# Nanobody substitutions against a Micrococcaceae HPt domain protein

The target is an HPt domain-containing protein from Micrococcaceae, and the sequence used may be just one domain of it. Its site is almost entirely helical, with hydrophobic side chains bordered by charged ones.

Target sequence: MVRMSACLPVLDPACLRELGEELGDPAGAAAFLDGYRELLPVRMDSISCAVAAQDFEAAMDRVLSLKVTSTMVGARQLAGLSTELEHLVRAESWAAAGAAMHGLARAVAALTPVLT

Starting nanobody (VHH): QVQLVESGGGMVQPGGSLRLSCAASGFTSSILPMSWVRRAPGKGPEWVSTILRKSGRANYADSVKGRFTISRDNAKNTLYLQMNSLKPEDTALYYCAALLISDQTFHWGQGTQVTVSS

Predicted complex (target, then binder):
Amino acid sequence: MVRMSACLPVLDPACLRELGEELGDPAGAAAFLDGYRELLPVRMDSISCAVAAQDFEAAMDRVLSLKVTSTMVGARQLAGLSTELEHLVRAESWAAAGAAMHGLARAVAALTPVLT
Amino acid sequence: QVQLVESGGGMVQPGGSLRLSCAASGFTSSILPMSWVRRAPGKGPEWVSTILRKSGRANYADSVKGRFTISRDNAKNTLYLQMNSLKPEDTALYYCAALLISDQTFHWGQGTQVTVSS
Repeated sequence: MVRMSACLPVLDPACLRELGEELGDPAGAAAFLDGYRELLPVRMDSISCAVAAQDFEAAMDRVLSLKVTSTMVGARQLAGLSTELEHLVRAESWAAAGAAMHGLARAVAALTPVLT
Repeated sequence: QVQLVESGGGMVQPGGSLRLSCAASGFTSSILPMSWVRRAPGKGPEWVSTILRKSGRANYADSVKGRFTISRDNAKNTLYLQMNSLKPEDTALYYCAALLISDQTFHWGQGTQVTVSS
């Protein structure tokens, strides 16, 4: 299956195995992934609001949280887009950051069915 | 209560070295990733490095690769950052950050100042 972000895997299973080892069992990794899925809409709304408000501190904190948790679960496309958004917010390029939210939203929509 | 306390900052000349420490306490669950994040004067936070607890796998921002080394001592719940070949651009307040698994959010320390100038 080809995704909009350069044919990167939507979810990398090697990352999920590593998370299970870090948590001490695979059920822990599945629970973390379930929580990640549940939080995605709230995180997206929270980031969008912070960017629209040009709230530098909130936007940076929320984008970094998305980047790191996406990296942990193996959501490679979303992690990459979060890194780009991080750079735009750090540079205070608010119009570009707002535009980048559309790409993030599409990546979340692609990821959500895979998280089941 | 989760607490992260950084130390080891200071002034050094370009090309010098420093070693930062972060003591973590008050955790009721495992700390999976620990990170260093820095804030340069007049700029926002920039991610520097992250290390996983069990595997010890580390990732670095391109700006510090080859010069900085992250490590952790899980028995002491302490995070380290060895900084070599320091540049004036590395001048920043360096924060320790830990992801709390239960709510998937970062907890931050107060930071330790690193100043690189001649």

Numbering is sequential along each chain, without an antibody scheme. Initially, the binder's CDR2 meets target Glu18, Glu21 and Glu22, while CDR1 and CDR3 cover a surface including target Leu23, Phe32, Val68 and Met72. The framework reaches target Glu57, Met60, Leu64 and Arg90.

Every binding outcome comes from scoring a predicted interface, so neither structures nor outcomes are measured. Each variant makes one substitution in the parent, the best binder up to that point.

## Arginine in place of Gln104

In CDR3, Gln104 lies against target Phe32, Tyr36 and Leu39. It hydrogen-bonds to the Phe32 backbone and, through its own backbone, to target Arg43. With arginine, predicted affinity decreases. No reliable pose emerges, but a positive charge may be unwelcome beside Arg43.

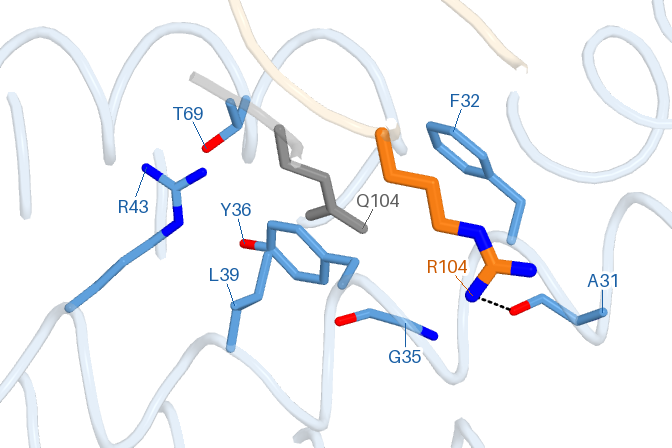
Arginine (orange) in place of binder Gln104 (gray), with target residues including Phe32, Tyr36 and Arg43 in blue. Throughout, dashed lines are the polar contacts of just the one model drawn; the description keeps to bonds found in a majority of the models.

## Valine in place of Gln104

Valine replaces the same glutamine, which both packs and hydrogen-bonds at target Phe32. This variant scores below the parent and cannot be placed with confidence. The two results suggest that the position suits a neutral polar group with glutamine's reach.

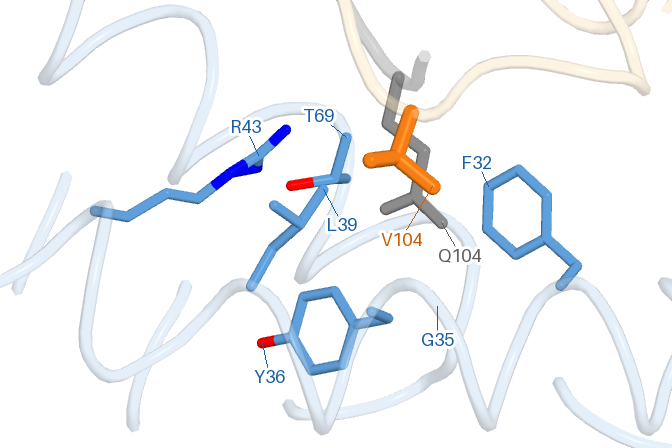
Valine in place of Gln104, with target Phe32, Tyr36 and Leu39.

## Phenylalanine in place of Leu32

Leu32 of CDR1 touches target Glu22, Leu23 and Met72. Phenylalanine here is predicted to be neutral. The ring trades Leu23 for target Leu19, apparently an even hydrophobic exchange.

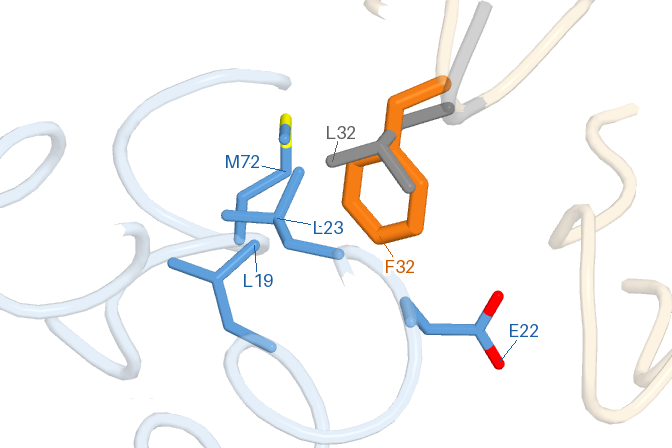
Phenylalanine in place of Leu32, with target Leu19, Glu22, Leu23 and Met72.

## Glycine in place of Leu52

Leu52 of CDR2 rests on target Glu18. Glycine leaves predicted affinity about the same. It only grazes target Glu22, so the leucine's contact probably adds little in this parent.

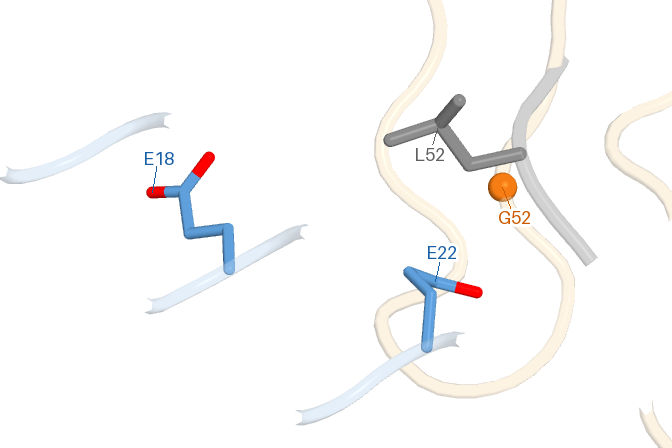
Glycine in place of Leu52, with target Glu18 and Glu22.

## Histidine in place of Arg57

Arg57 of CDR2 forms a salt bridge with target Glu18. The histidine variant scores level with the parent. His57 finds no lasting partner, while binder Ser55 gains a hydrogen bond to target Glu22. The bridge seems either dispensable or compensated.

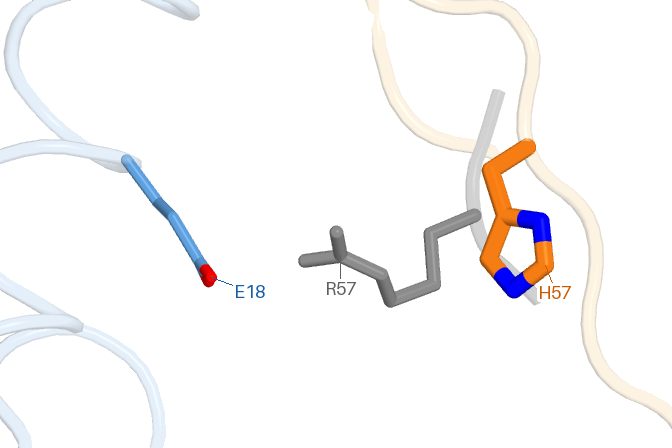
Histidine in place of Arg57, with target Glu18.

## Aspartate in place of Thr105

Thr105 of CDR3 has no consistent contact with the target. With aspartate, predicted affinity increases, and this variant becomes the parent. Asp105 forms a salt bridge with target Arg62 and a hydrogen bond with target Ser65. Hydrogen bonds also appear from binder Ser55 to target Glu22 and from binder Gln104 to the backbone of target Tyr36. Engaging an idle position plausibly contributes to the gain.

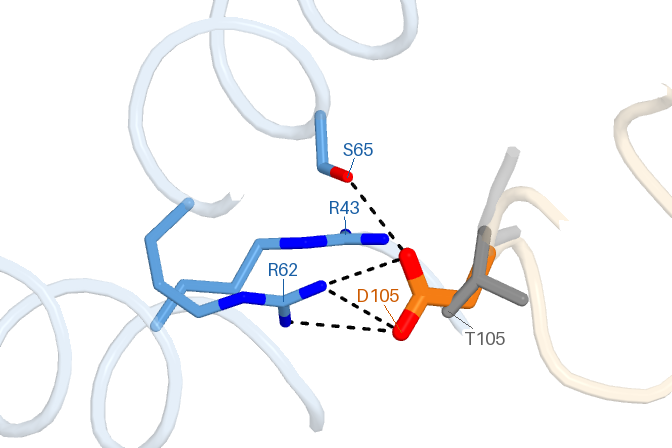
Aspartate in place of Thr105, with target Arg43, Arg62 and Ser65.

## Arginine in place of Lys54

Lys54 of CDR2 leans on target Glu22 and hydrogen-bonds to it through the binder backbone. Arginine is predicted to be neutral, and the parent keeps lysine. Arg54 preserves both contacts and adds a hydrogen bond to the backbone of target Glu21. Either long, positive side chain appears to suit this acidic patch.

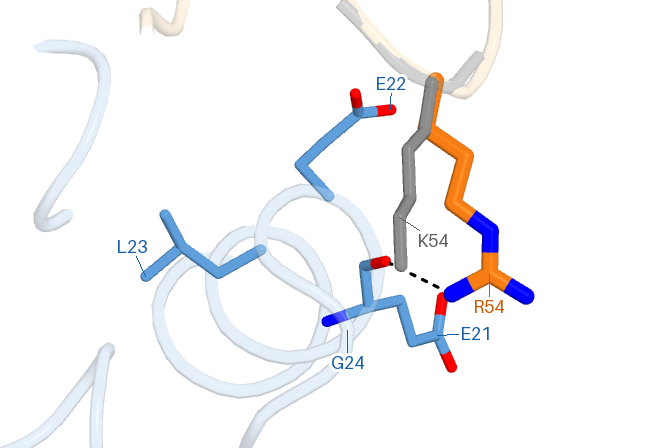
Arginine in place of Lys54, with target Glu21 and Glu22.

## Glycine in place of Leu99

In the parent, Leu99 of CDR3 sits against target Phe32 and Met72. Glycine is predicted to weaken binding greatly. The pose is uncertain, but removing the side chain probably leaves a gap over this hydrophobic surface and may loosen the loop.

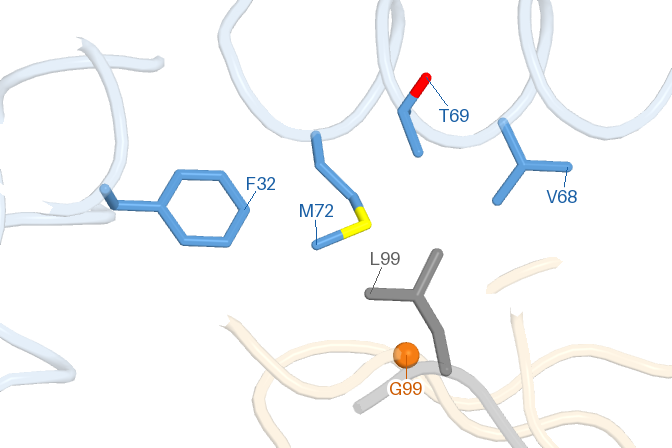
Glycine in place of Leu99, with target Phe32, Val68, Thr69 and Met72.

## Isoleucine in place of Leu100

Neighboring Leu100 makes no persistent target contact. The isoleucine variant scores far below the parent and lacks a dependable pose. Contacts do not explain this; branching nearer the backbone might disturb the shape of CDR3.

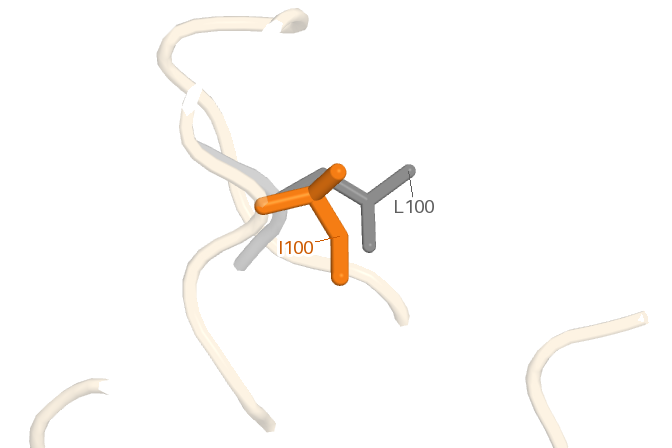
Isoleucine in place of Leu100, with no target residue near enough to show.

## Serine in place of Lys54

Serine replaces the lysine that lies against target Glu22. Predicted affinity is lower. The local contacts survive, but binder Leu32, Pro45 and Asp105 lose their respective interactions with target Met72, Phe56 and Arg62. Binder Trp47 picks up target Lys67, and binder Arg57 comes near the like-charged target Arg76. Losing a positive charge by the acidic patch may shift the whole binder.

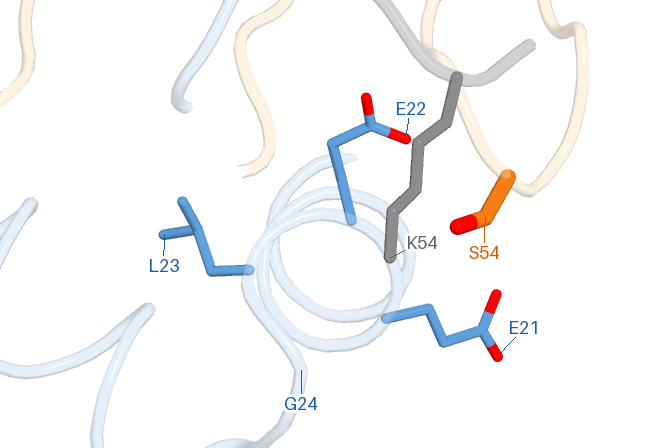
Serine in place of Lys54, with target Glu21 and Glu22.

## Tyrosine in place of Lys54

Tyrosine takes the same lysine's position beside target Glu22. The substitution is predicted to be deleterious, and the model settles on no clear pose. Since arginine is tolerated while serine and tyrosine are not, positive charge seems to matter more than bulk.

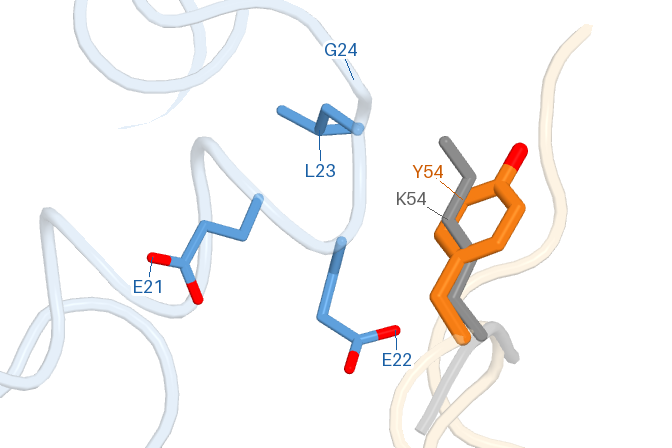
Tyrosine in place of Lys54, with target Glu21 through Gly24.

## Lysine in place of Arg53

Arg53 of CDR2 hydrogen-bonds through its backbone to target Glu22. With lysine, predicted affinity is essentially unchanged. Some contacts shift elsewhere, but this bond persists, probably because it needs no particular side chain.

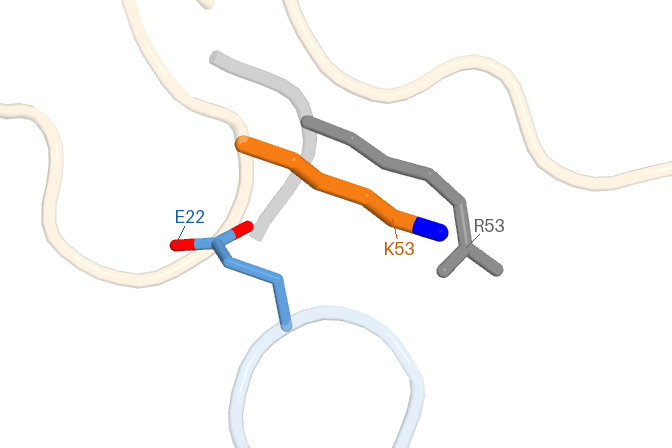
Lysine in place of Arg53, with target Glu22.

## Tryptophan in place of Leu99

Tryptophan replaces the leucine that touches target Phe32 and Met72. Predicted affinity decreases, with no trustworthy pose to inspect. Taken with the larger loss for glycine, this suggests a space that needs filling but cannot easily hold an indole ring.

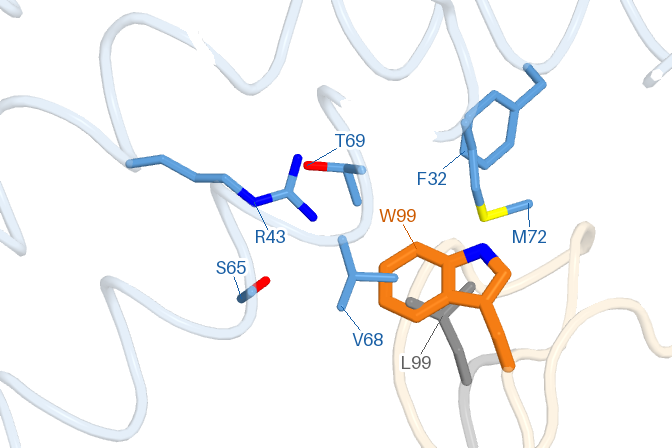
Tryptophan in place of Leu99, with target residues including Phe32, Thr69 and Met72.

## Tyrosine in place of Asp105

Binder Asp105 pairs with target Arg62 and hydrogen-bonds to target Ser65. Tyrosine scores about the same, so aspartate stays. Tyr105 gives up both interactions and lies against target Arg43. Negative charge thus appears optional here, provided the side chain engages the target somehow.

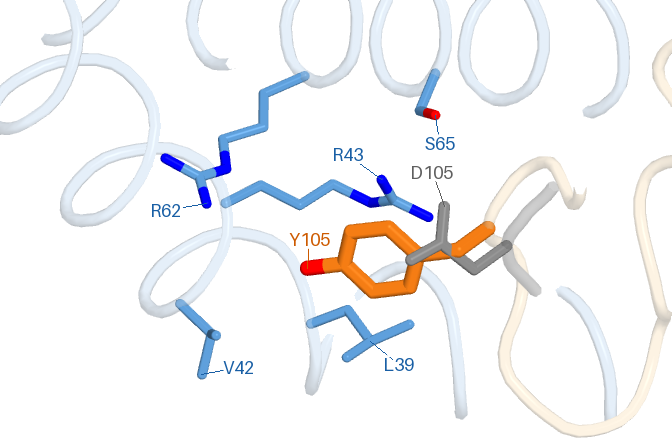
Tyrosine in place of Asp105, with target Arg43, Arg62 and Ser65.

## Tyrosine in place of Arg57

Tyrosine replaces the arginine paired with target Glu18. Predicted affinity is much lower, and the binder's placement becomes unreliable. Histidine gives up that salt bridge without cost in the earlier parent, so the larger ring may be the problem.

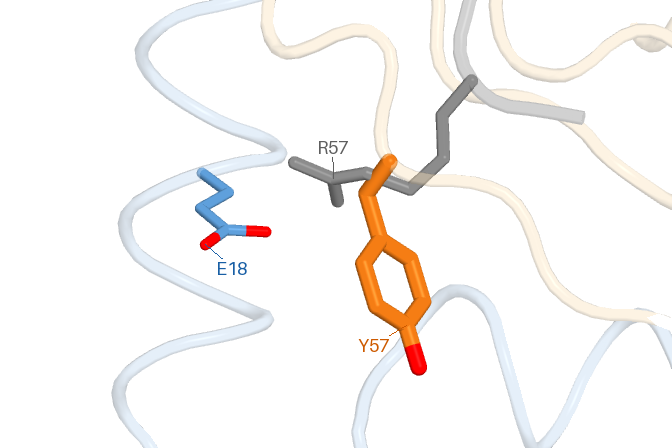
Tyrosine in place of Arg57, with target Glu18.

## Leucine in place of Pro33

Pro33 of CDR1 touches target Met72. Leucine is predicted to strengthen binding greatly and is carried forward. Leu33 reaches target Val68 as well as Met72. Around it, binder Leu32 moves from target Leu23 to Leu19, binder Leu52 gains Met72 as binder Leu99 loses it, and binder Lys54 hydrogen-bonds to the backbone of target Glu21. Fuller hydrophobic coverage is a likely cause, perhaps helped by releasing proline's backbone constraint.

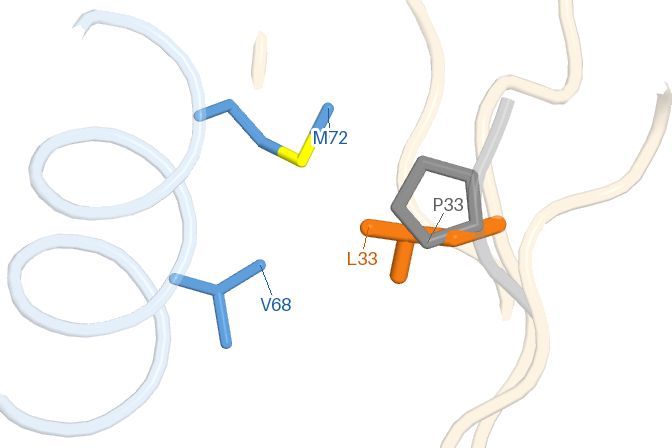
Leucine in place of Pro33, with target Val68 and Met72.

## The design with Leu33 and Asp105

The best design overall has leucine in place of Pro33 and aspartate in place of Thr105. It scores far above the starting nanobody, and its interface is predicted with confidence.

Final sequence: QVQLVESGGGMVQPGGSLRLSCAASGFTSSILLMSWVRRAPGKGPEWVSTILRKSGRANYADSVKGRFTISRDNAKNTLYLQMNSLKPEDTALYYCAALLISDQDFHWGQGTQVTVSS

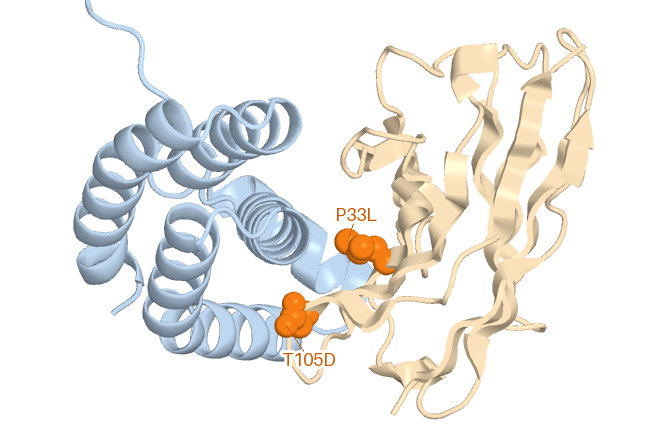
The final complex, with the target pale blue, the binder pale orange and the side chains of binder Leu33 and Asp105 as orange spheres.

## What this target wants from a binder

The predictions favor hydrophobic coverage around target Val68, Thr69 and Met72, with leucine at binder positions 33 and 99. They also favor Gln104 against the target helix carrying Phe32 and Tyr36, and lysine or arginine at binder position 54, where the CDR2 backbone holds target Glu22.

Binder position 105 accepts aspartate or tyrosine. In the final model, Asp105 keeps its bond to target Ser65 but lacks the Arg62 bridge and sits near the like-charged target Asp61, so that bridge should not be relied on. Framework Arg39 and Glu46 pair with target Glu57 and Arg90, though no variant tests them.

The predictions tolerate the substitutions tried at binder positions 32, 52 and 53, although all precede Leu33 and its rearranged contacts. They disfavor glycine or tryptophan at 99, arginine or valine at 104, serine or tyrosine at 54, tyrosine at 57, and even isoleucine in place of Leu100, a residue with no steady hold on the target.